Scientist: Our target is a Rieske domain-containing protein from Sphingomonadales, and the sequence we have may be just one domain of it. Rieske domains typically hold an iron-sulfur cluster. The binder is a nanobody of 122 residues. Nothing here has been measured: the structures and the outcomes alike are computed, so every effect we discuss is a prediction.
Target sequence: MLQSKEKVGTLSQLVENGPLKAKVADTRILVFMADGVPVATQARCPHAQGPLHQGEICGAVLTCPWHGWSFDLVTGECEEDPDLTIERYTVTLDGDDIYVSV
Starting nanobody: QVQLQESGGGLVQAGGSLRLSCAAAGRIDDSYKMGWFRQAPGKEREFVGTMRWGDGTTYYADSVKGRFIISRDNAKNTVYLQMNSLKPEDTAVYYCAARDRRIRTGRAYPYWGQGTQVTVSS

Backbone model:
Amino acid sequence: MLQSKEKVGTLSQLVENGPLKAKVADTRILVFMADGVPVATQARCPHAQGPLHQGEICGAVLTCPWHGWSFDLVTGECEEDPDLTIERYTVTLDGDDIYVSV
Amino acid sequence: QVQLQESGGGLVQAGGSLRLSCAAAGRIDDSYKMGWFRQAPGKEREFVGTMRWGDGTTYYADSVKGRFIISRDNAKNTVYLQMNSLKPEDTAVYYCAARDRRIRTGRAYPYWGQGTQVTVSS
């Protein structure tokens, strides 16, 4: 472990009230359920800093509410710009508990 | 196996309007996302807007929001770009693009039209 790791919530909370919002060390992150897998991301859209917590998730694709730029959370790829990626962080599960390492 | 063809470009005075069409040949279904992009001479191609085929949800670049409207006609397999209140800086070649959102590729949009020229005179 070469990074800060903190409990950010539970799978039950993610399903009921997702996305989870958390601050791990000094990094604000979100946790989405992407095709049944919890994925931790940066909180602001890498395109223009739009609020990803207000974004739409469909399967594994997250769409920013400002300009509709979409990110595949499995690969980090942006649908609108092949040179743009969304940052993702390591997620560790302990039972129902979700930990994120930045 | 989607082929796209833009039409409707031309010369228009500033403040005027044009409607671009993008006719699709091949299979387009609810999993598709359509995009409009433009490229002015000497500049990089820029995003104009997108529309999800399935529910018609649209998004626009800040520079065109409120002036441009994307719509579709399912029966004609066609996407439109209604451009209002045109400005000289809207002068560009406009491209229609499409992707199947079920398919992960290394390319953002695999299908592109040939483009149609829009020239806005002052």
């Amino acid at each position: 472990m070469l990074q800060s790791k903190e409990k950010v919530g539970t799978l039950s909370q993610l399903v009921e009230n997702g996305p989870l919002k958390a601050k791990v060390a000094d990094t604000r992150i979100l946790v989405f359920m992407a095709d049944g897998v919890p994925v931790a991301t940066q909180a602001r859209c890498p395109h223009a800093q739009g609020p990803l917590h207000q974004g739409e998730i469909c399967g594994a694709v997250l769409t920013c509410p400002w300009h509709g730029w979409s990110f595949d959370l499995v690969t980090g790829e942006c649908e609108e710009d092949p040179d743009l990626t969304i940052e993702r962080y390591t997620v560790t599960l302990d039972g129902d508990d979700i930990y994120v390492s930045v | 196996q989607v082929q796209l063809q833009e039409s409707g470009g031309g010369l228009v005075q500033a403040g005027g309007s044009l409607r671009l069409s993008c006719a699709a040949a091949g299979r387009i279904d609810d999993s598709y996302k359509m995009g409009w992009f433009r490229q002015a001479p000497g500049k990089e191609r820029e995003f104009v807007g997108t529309m999800r085929w399935g529910d018609g949800t649209t998004y626009y670049a800040d520079s065109v929001k409120g002036r441009f409207i994307i719509s579709r006609d399912n029966a004609k397999n066609t996407v439109y770009l209604q451009m209002n209140s045109l400005k000289p800086e809207d002068t560009a070649v406009y491209y229609c693009a499409a992707r199947d959102r079920r398919i992960r590729t290394g390319r953002a949009y695999p299908y592109w039209g040939q483009g149609t020229q829009v020239t806005v005179s002052s």
Numbers simply count along each chain, so they don't follow an antibody numbering scheme. What does the site look like?

Colleague: Largely acidic. The target offers Asp35, Glu56, Asp72, Glu77, Glu79 and Glu80, and beside them a less charged patch with Pro65, His67, Gly68, Trp69 and Ser70. In the starting model, the binder's Lys33 in CDR1 hydrogen-bonds to the target's Ser70 and forms salt bridges with Glu79 and Glu80. Arg52 in CDR2 pairs with Glu56, and Arg104 in CDR3 pairs with Asp72. Tyr59 in CDR2 lies against Thr63, Pro65, His67 and Gly68. From the framework, Phe47 rests on Trp69 and Glu80, while Asp62 hydrogen-bonds to His67. Arg99, Ala108 and Tyr109, all in CDR3, sit against Glu79.

Scientist: The first candidate changes two neighbours in CDR3 of the starting design, p.Arg107Lys and p.Ala108His. One swaps a positive side chain for another, and the other turns a very small one into a ring. How does it do?

Colleague: It is superior by the score, and it becomes the best design so far. Arg107 had no lasting contact with the target, whereas Lys107 rests against the target's Glu77 and Pro82. Ala108 sat against Glu79, and His108 only grazes it. Nearby, the binder's Tyr109 gains a hydrogen bond to Glu80. A positive lysine beside Glu77 plausibly helps, but the two substitutions came together, so neither can claim the gain.

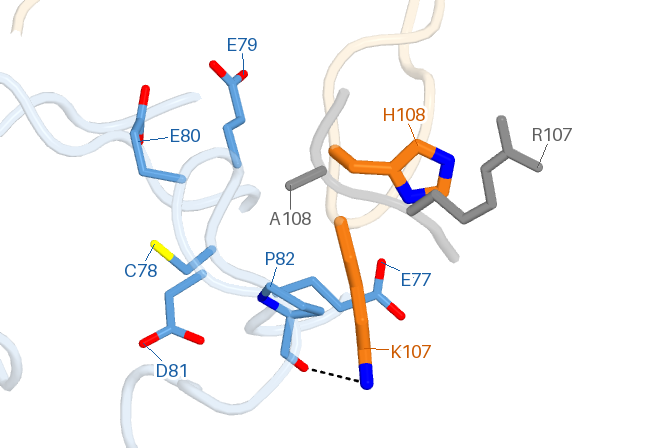
Close-up of p.Arg107Lys and p.Ala108His, with the old side chains in gray, the new ones in orange and the target's Glu77, Cys78, Glu79, Glu80, Asp81 and Pro82 in blue. Dashes in these pictures mark polar contacts in a single prediction; a bond that most other predictions lack is treated as absent in the text.

Scientist: Next, CDR2. The candidate carries p.Tyr59Met, which trades an aromatic ring for a flexible, greasy chain. Does the site accept it?

Colleague: Predicted affinity decreases sharply, so the substitution is dropped. Tyr59 lies against the target's Pro65, His67 and Gly68. With Met59 the model settles on no trustworthy placement, so its new contacts can't be read. The likely reason is that methionine, though hydrophobic, lacks the flat ring that covers this patch.

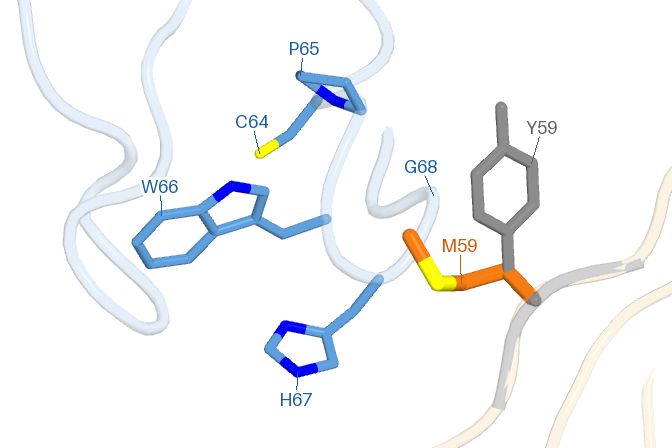
Close-up of p.Tyr59Met, the variant laid onto the earlier design's pose, with the target's Cys64, Pro65, Trp66, His67 and Gly68.

Scientist: Back to CDR3 for p.Tyr109Phe. It keeps the ring and removes only the hydroxyl, which was hydrogen-bonding to the target's Glu80. What happens?

Colleague: The candidate is superior by the score and is carried forward. The hydrogen bond to Glu80 goes, and Phe109 instead sits against the target's Glu79. Since only the hydroxyl was removed, the ring seems to matter more here than that one polar contact.

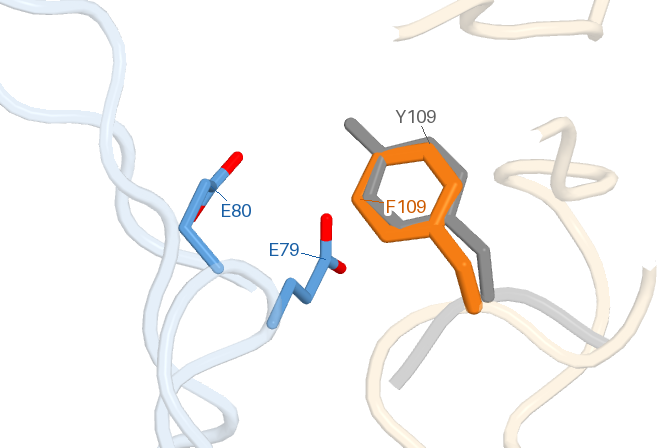
Close-up of p.Tyr109Phe, with the target's Glu79 and Glu80.

Scientist: Now p.Gly106Asn, also in CDR3. This gives a residue with no side chain a polar one, close to the target's Glu77. Is there any effect?

Colleague: Hardly any: the score is about level, and the best design so far stays as it is. Gly106 only brushes the target's Glu77, and Asn106 does the same. The added amide apparently finds no firm partner.

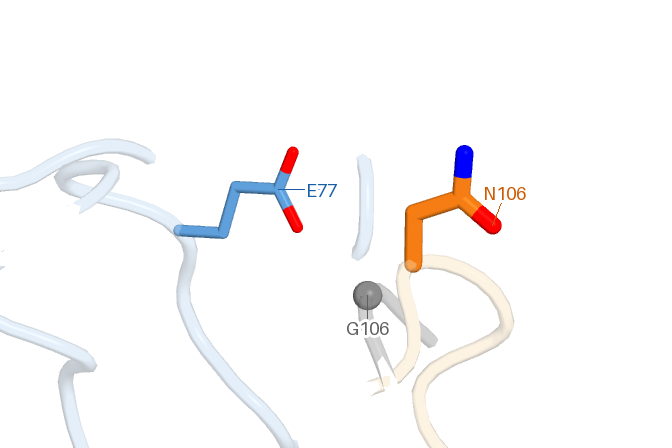
Close-up of p.Gly106Asn, with the target's Glu77.

Scientist: The next candidate has two substitutions in different loops: p.Tyr59Arg in CDR2 and p.Phe109Met in CDR3. Both replace a ring with a chain, and one adds a positive charge. What is the verdict?

Colleague: It is far inferior by the score, and neither is kept. Before the change, Tyr59 covers the target's His67 and Gly68, and Phe109 sits against Glu79. Afterwards, neither new side chain has a placement worth trusting. Losing two rings at once may be the problem. Tyr59 also fared badly when it alone became methionine, but this candidate can't say how much Met109 contributes.

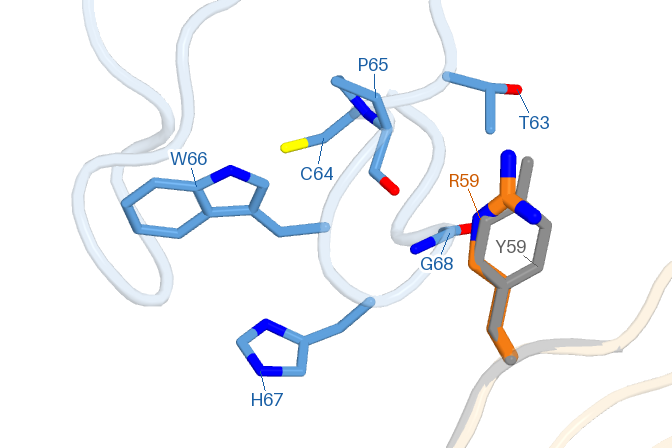
Close-up of p.Tyr59Arg, the variant laid onto the earlier design's pose, with the target's Thr63, Cys64, Pro65, Trp66, His67 and Gly68.

Scientist: In CDR1, p.Lys33Arg keeps the positive charge but makes the side chain larger. Lys33 faces the target's Ser70, Glu79 and Glu80. Is arginine an equal substitute?

Colleague: No, predicted affinity decreases by a large margin, and Lys33 stays. That is surprising from the contacts. Arg33 keeps the hydrogen bond to the target's Ser70 and the salt bridge with Glu80, and its side chain adds a hydrogen bond to the backbone of Gly68. The binder's His108 also gains one, to the backbone of Cys78. What disappears is the salt bridge with Glu79. The bulkier arginine may suit this spot less well, but the contacts don't account for so large a drop.

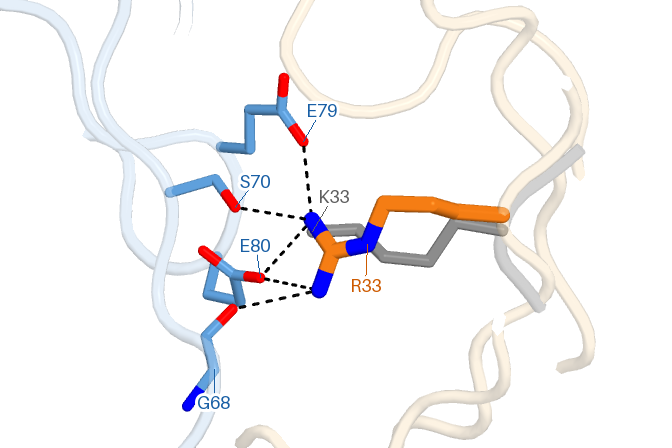
Close-up of p.Lys33Arg, with the target's Gly68, Ser70, Glu79 and Glu80.

Scientist: Then p.Arg104Gly in CDR3, which removes a long, positive side chain altogether. How much was it doing?

Colleague: Enough to notice: the candidate is inferior by the score and is set aside. In the best design so far, Arg104 forms salt bridges with the target's Asp35 and Asp72 and lies along Asp72 and Val74. Gly104 makes no lasting contact. The simplest inference is that two acids lose their positive partner.

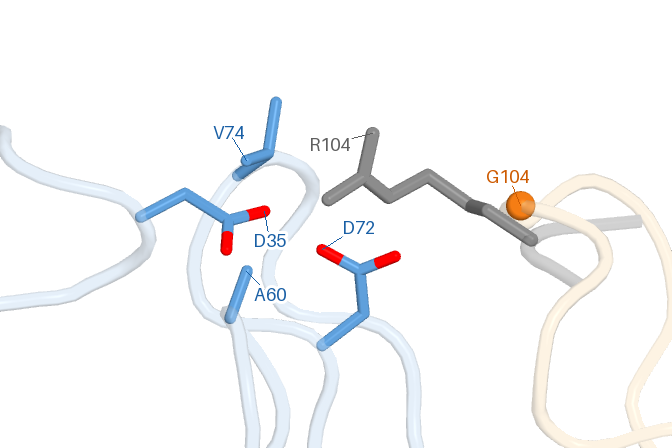
Close-up of p.Arg104Gly, with the target's Asp35, Ala60, Asp72 and Val74.

Scientist: At another CDR3 arginine, the substitution is p.Arg99Leu. Arg99 both touches the target's Glu79 and forms a salt bridge with it, and leucine can't do the second. Which way does this go?

Colleague: It is superior by the score, so Leu99 joins the best design so far. Leu99 still rests against Glu79, but the salt bridge is gone, and the binder's Arg104 also loses its bridge to the target's Asp35. On a simple count of contacts this should not help. Perhaps a nonpolar chain fits this contact at less cost than a charged one, though the contacts themselves don't show why.

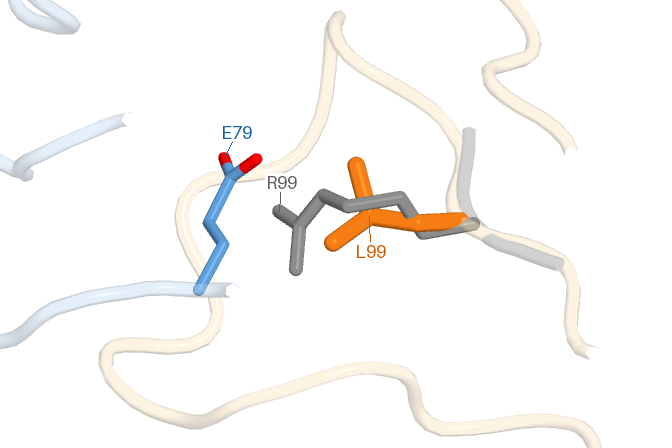
Close-up of p.Arg99Leu, with the target's Glu79.

Scientist: Starting from that design, a candidate combines p.Leu99Val, a slightly shorter greasy side chain, with p.Gly106Arg, a long positive one. Does the pair work?

Colleague: Predicted affinity decreases strongly, and the best design so far is unchanged. Leu99 rests against the target's Glu79, while the smaller Val99 just skims it. Gly106 had faint contacts with Asp72, Thr75 and Glu77, and Arg106 holds on to nothing steadily. His108 now sits against Cys78 and hydrogen-bonds to its backbone, yet that doesn't rescue the score. Valine's shorter reach may contribute, but the two changes can't be separated.

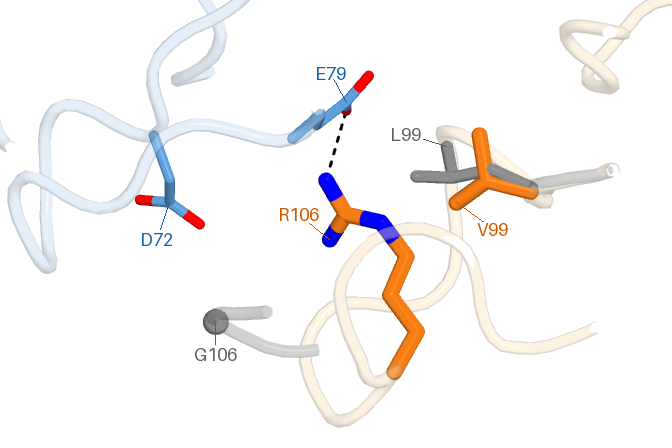
Close-up of p.Gly106Arg and p.Leu99Val, the old binder laid onto the new pose, with the target's Asp72 and Glu79.

Scientist: Another pair is p.Lys33Gln in CDR1 with p.Gly106Tyr in CDR3. Glutamine is polar but uncharged, and tyrosine puts a bulky ring where there was no side chain. What do the predictions say?

Colleague: The candidate is far inferior by the score, and both are dropped. Lys33 had its hydrogen bond to the target's Ser70 and its salt bridges with Glu79 and Glu80, while Gly106 made only light contacts. Neither replacement is placed reliably. Glutamine has no charge to offer the two glutamates, which is a plausible part of the loss, but Tyr106 changed as well.

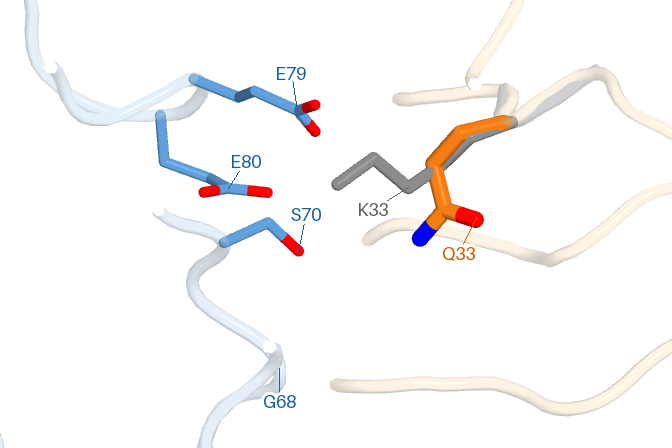
Close-up of p.Lys33Gln, the variant laid onto the earlier design's pose, with the target's Gly68, Ser70, Glu79 and Glu80.

Scientist: The next candidate replaces two arginines that face acids: p.Arg52Tyr in CDR2 and p.Arg104His in CDR3. Can rings stand in for them?

Colleague: Not according to the model: predicted affinity decreases greatly, and both arginines remain. Arg52 pairs with the target's Glu56. Arg104 pairs with Asp72 and lies along Val74. Neither Tyr52 nor His104 has a dependable placement. Tyrosine is neutral and histidine is often neutral too, so weaker charge pairing is a fair guess, with the blame unassigned between the two.

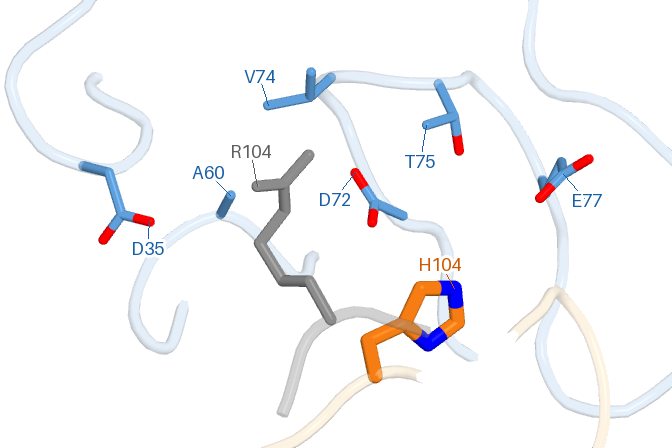
Close-up of p.Arg104His, the variant laid onto the earlier design's pose, with the target's Asp35, Ala60, Asp72, Val74, Thr75 and Glu77.

Scientist: Here position 104 changes alone, with p.Arg104Trp: a large aromatic side chain and no charge. Does size compensate?

Colleague: It doesn't. The candidate is far inferior by the score, and Arg104 is retained. The salt bridge with the target's Asp72 can't form with tryptophan, and the model gives Trp104 no reliable position. Glycine here cost less than this, so bulk without charge may be worse than no side chain at all.

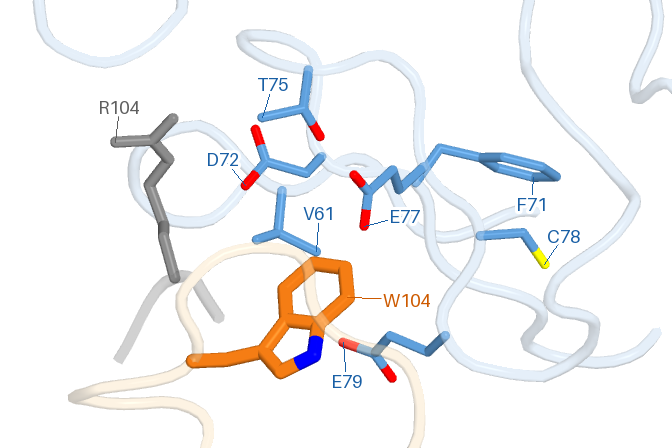
Close-up of p.Arg104Trp, with the target's Val61, Phe71, Asp72, Thr75, Glu77, Cys78 and Glu79.

Scientist: At position 99 in CDR3, p.Leu99Asp puts a negative charge where leucine sits against the target's Glu79. What is the result?

Colleague: There is a large drop in predicted affinity, and Leu99 stays. Asp99 has no trustworthy placement, so its contacts can't be described. Like charges repel, and an aspartate facing a glutamate is a likely reason.

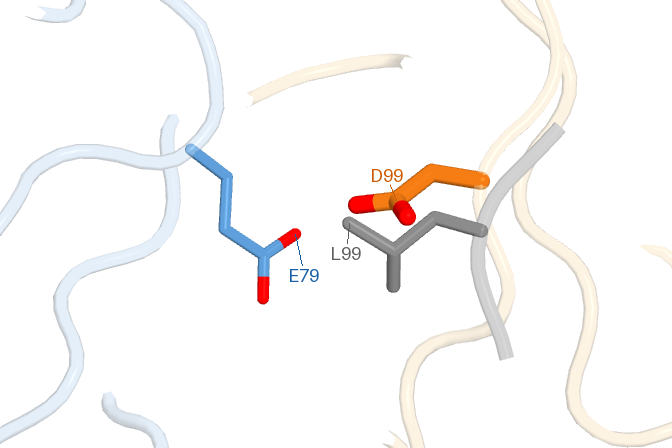
Close-up of p.Leu99Asp, with the target's Glu79.

Scientist: Two more CDR3 changes come together: p.Arg101Asn, which gives up a positive charge, and p.Gly106Lys, which adds one. Do they balance out?

Colleague: No, the candidate is inferior by the score, though not drastically, and it isn't kept. Arg101 forms a salt bridge with the target's Glu56, while Asn101 makes only slight contact with Glu79. Lys106 finds no steady partner. Elsewhere, the binder's Tyr59 gains contact with Thr63, and Arg104 no longer lies along Val74. The lost pairing with Glu56 is a reasonable suspect, but this candidate alone doesn't prove it.

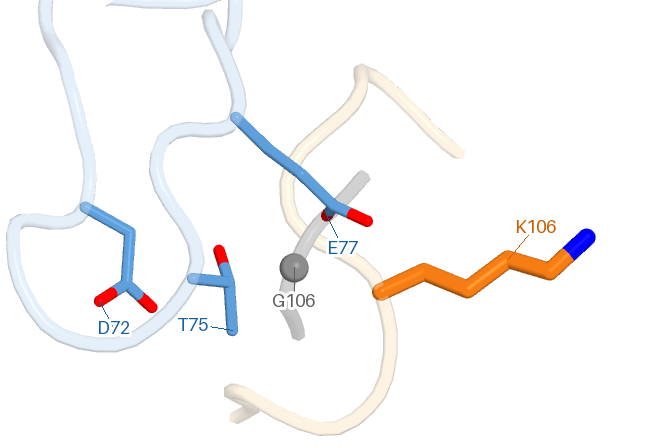
Close-up of p.Gly106Lys, with the target's Asp72, Thr75 and Glu77.

Scientist: Then take p.Gly106Lys by itself, with Arg101 left in place. What does the lysine do alone?

Colleague: Very little: the score is about the same, and the best design so far keeps Gly106. The glycine's light contacts with the target's Asp72, Thr75 and Glu77 shrink to a faint one between Lys106 and Glu77. Nearby acids are evidently not enough if the side chain doesn't engage them. This result also points to Asn101 as the main cost in the previous candidate.

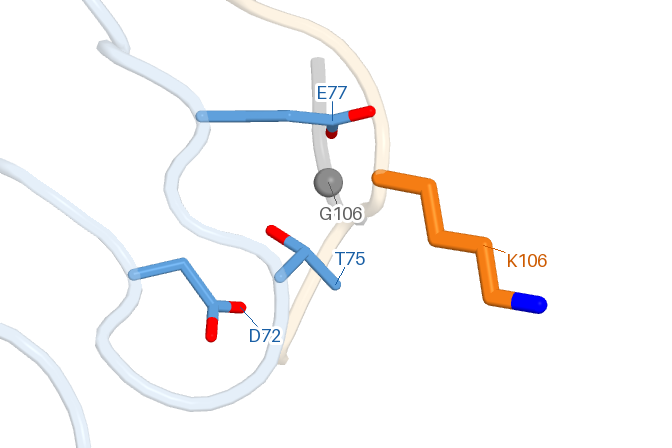
Close-up of p.Gly106Lys as a single substitution, with the target's Asp72, Thr75 and Glu77.

Scientist: Both binder arginines that pair with the target's Glu56 now become lysine: p.Arg52Lys in CDR2 and p.Arg101Lys in CDR3. The charges are kept. Is that enough?

Colleague: It isn't. The candidate is inferior by the score, and the arginines stay. Lys52 still forms its salt bridge with Glu56, but Lys101 has no lasting contact. The binder's Tyr59 also loses Pro65, and Arg104 loses Val74. Lysine carries the same charge on a different head group, which may hold Glu56 less well from position 101, but the effects of the two changes remain mixed.

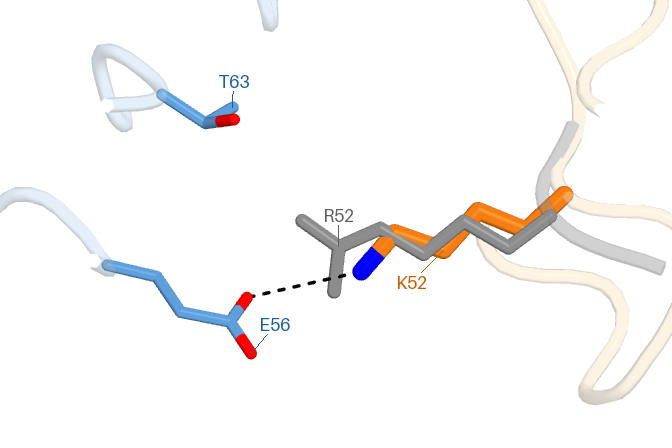
Close-up of p.Arg52Lys, with the target's Glu56 and Thr63.

Scientist: One candidate pairs p.Arg101Lys with p.Tyr59Arg, so the CDR2 ring gives way to a positive chain. How does it fare?

Colleague: It is far inferior by the score, and the best design so far stands. Tyr59 had covered the target's Pro65, His67 and Gly68, and Arg101 had paired with Glu56. Neither new side chain is placed with any confidence. Losing the aromatic ring is a likely contributor, since methionine at 59 also fails alone, but Lys101 may add to the loss.

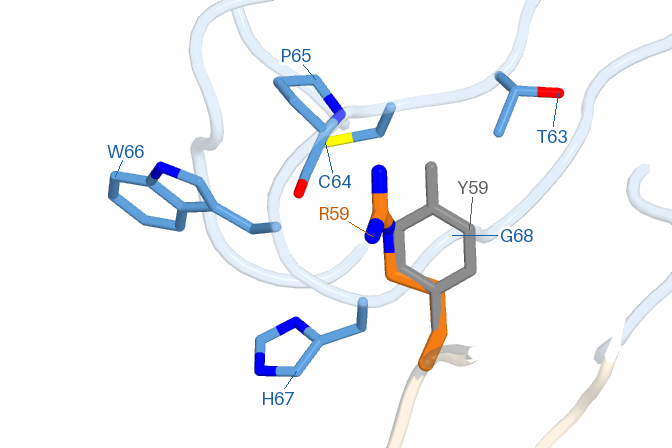
Close-up of p.Tyr59Arg, the variant laid onto the earlier design's pose, with the target's Thr63, Cys64, Pro65, Trp66, His67 and Gly68.

Scientist: That was the last candidate. Which design comes out on top?

Colleague: The one carrying p.Arg99Leu, p.Arg107Lys, p.Ala108His and p.Tyr109Phe. It is far superior to the starting design by the score, and its predicted interface is held with moderate confidence.
Final nanobody: QVQLQESGGGLVQAGGSLRLSCAAAGRIDDSYKMGWFRQAPGKEREFVGTMRWGDGTTYYADSVKGRFIISRDNAKNTVYLQMNSLKPEDTAVYYCAALDRRIRTGKHFPYWGQGTQVTVSS

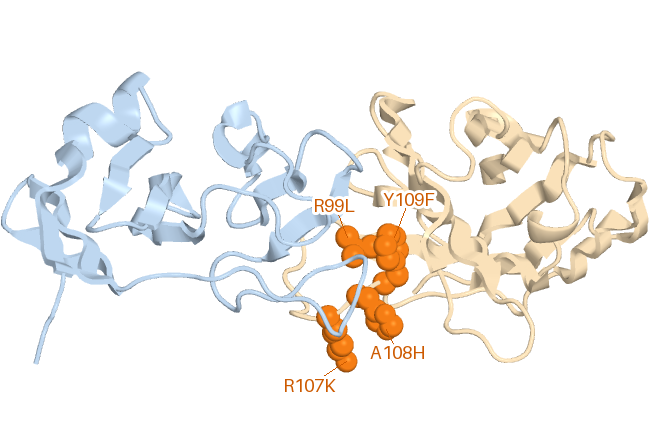
The whole final complex, with the target in pale blue, the binder in pale orange and the side chains that differ from the start as orange spheres.

Scientist: So what does this target want from a binder?

Colleague: The predictions favor positive side chains held exactly where the target's acids are. At 33 they favor lysine, facing Ser70, Glu79 and Glu80; even arginine scores far worse. At 104 they favor arginine for Asp72, since glycine and tryptophan each lose out alone. Arginine also looks best at 101, opposite Glu56, though the evidence there is less direct. Arg52 pairs with Glu56 too, but it was only ever changed alongside another residue.

They also favor an aromatic ring at 59, against Pro65, His67 and Gly68; methionine fails there alone, and arginine fails in both pairs that include it. Near Glu79, they favor leucine at 99 and phenylalanine at 109. Lysine at 107 with histidine at 108 helps as a pair.

What to avoid is a negative charge at 99, bulk without charge at 104, and the assumption that any added charge will help. Position 106 shows the last point: asparagine or lysine there changes almost nothing. Phe47 and Asp62 appear in the interface too, but they were never varied, so their importance remains open.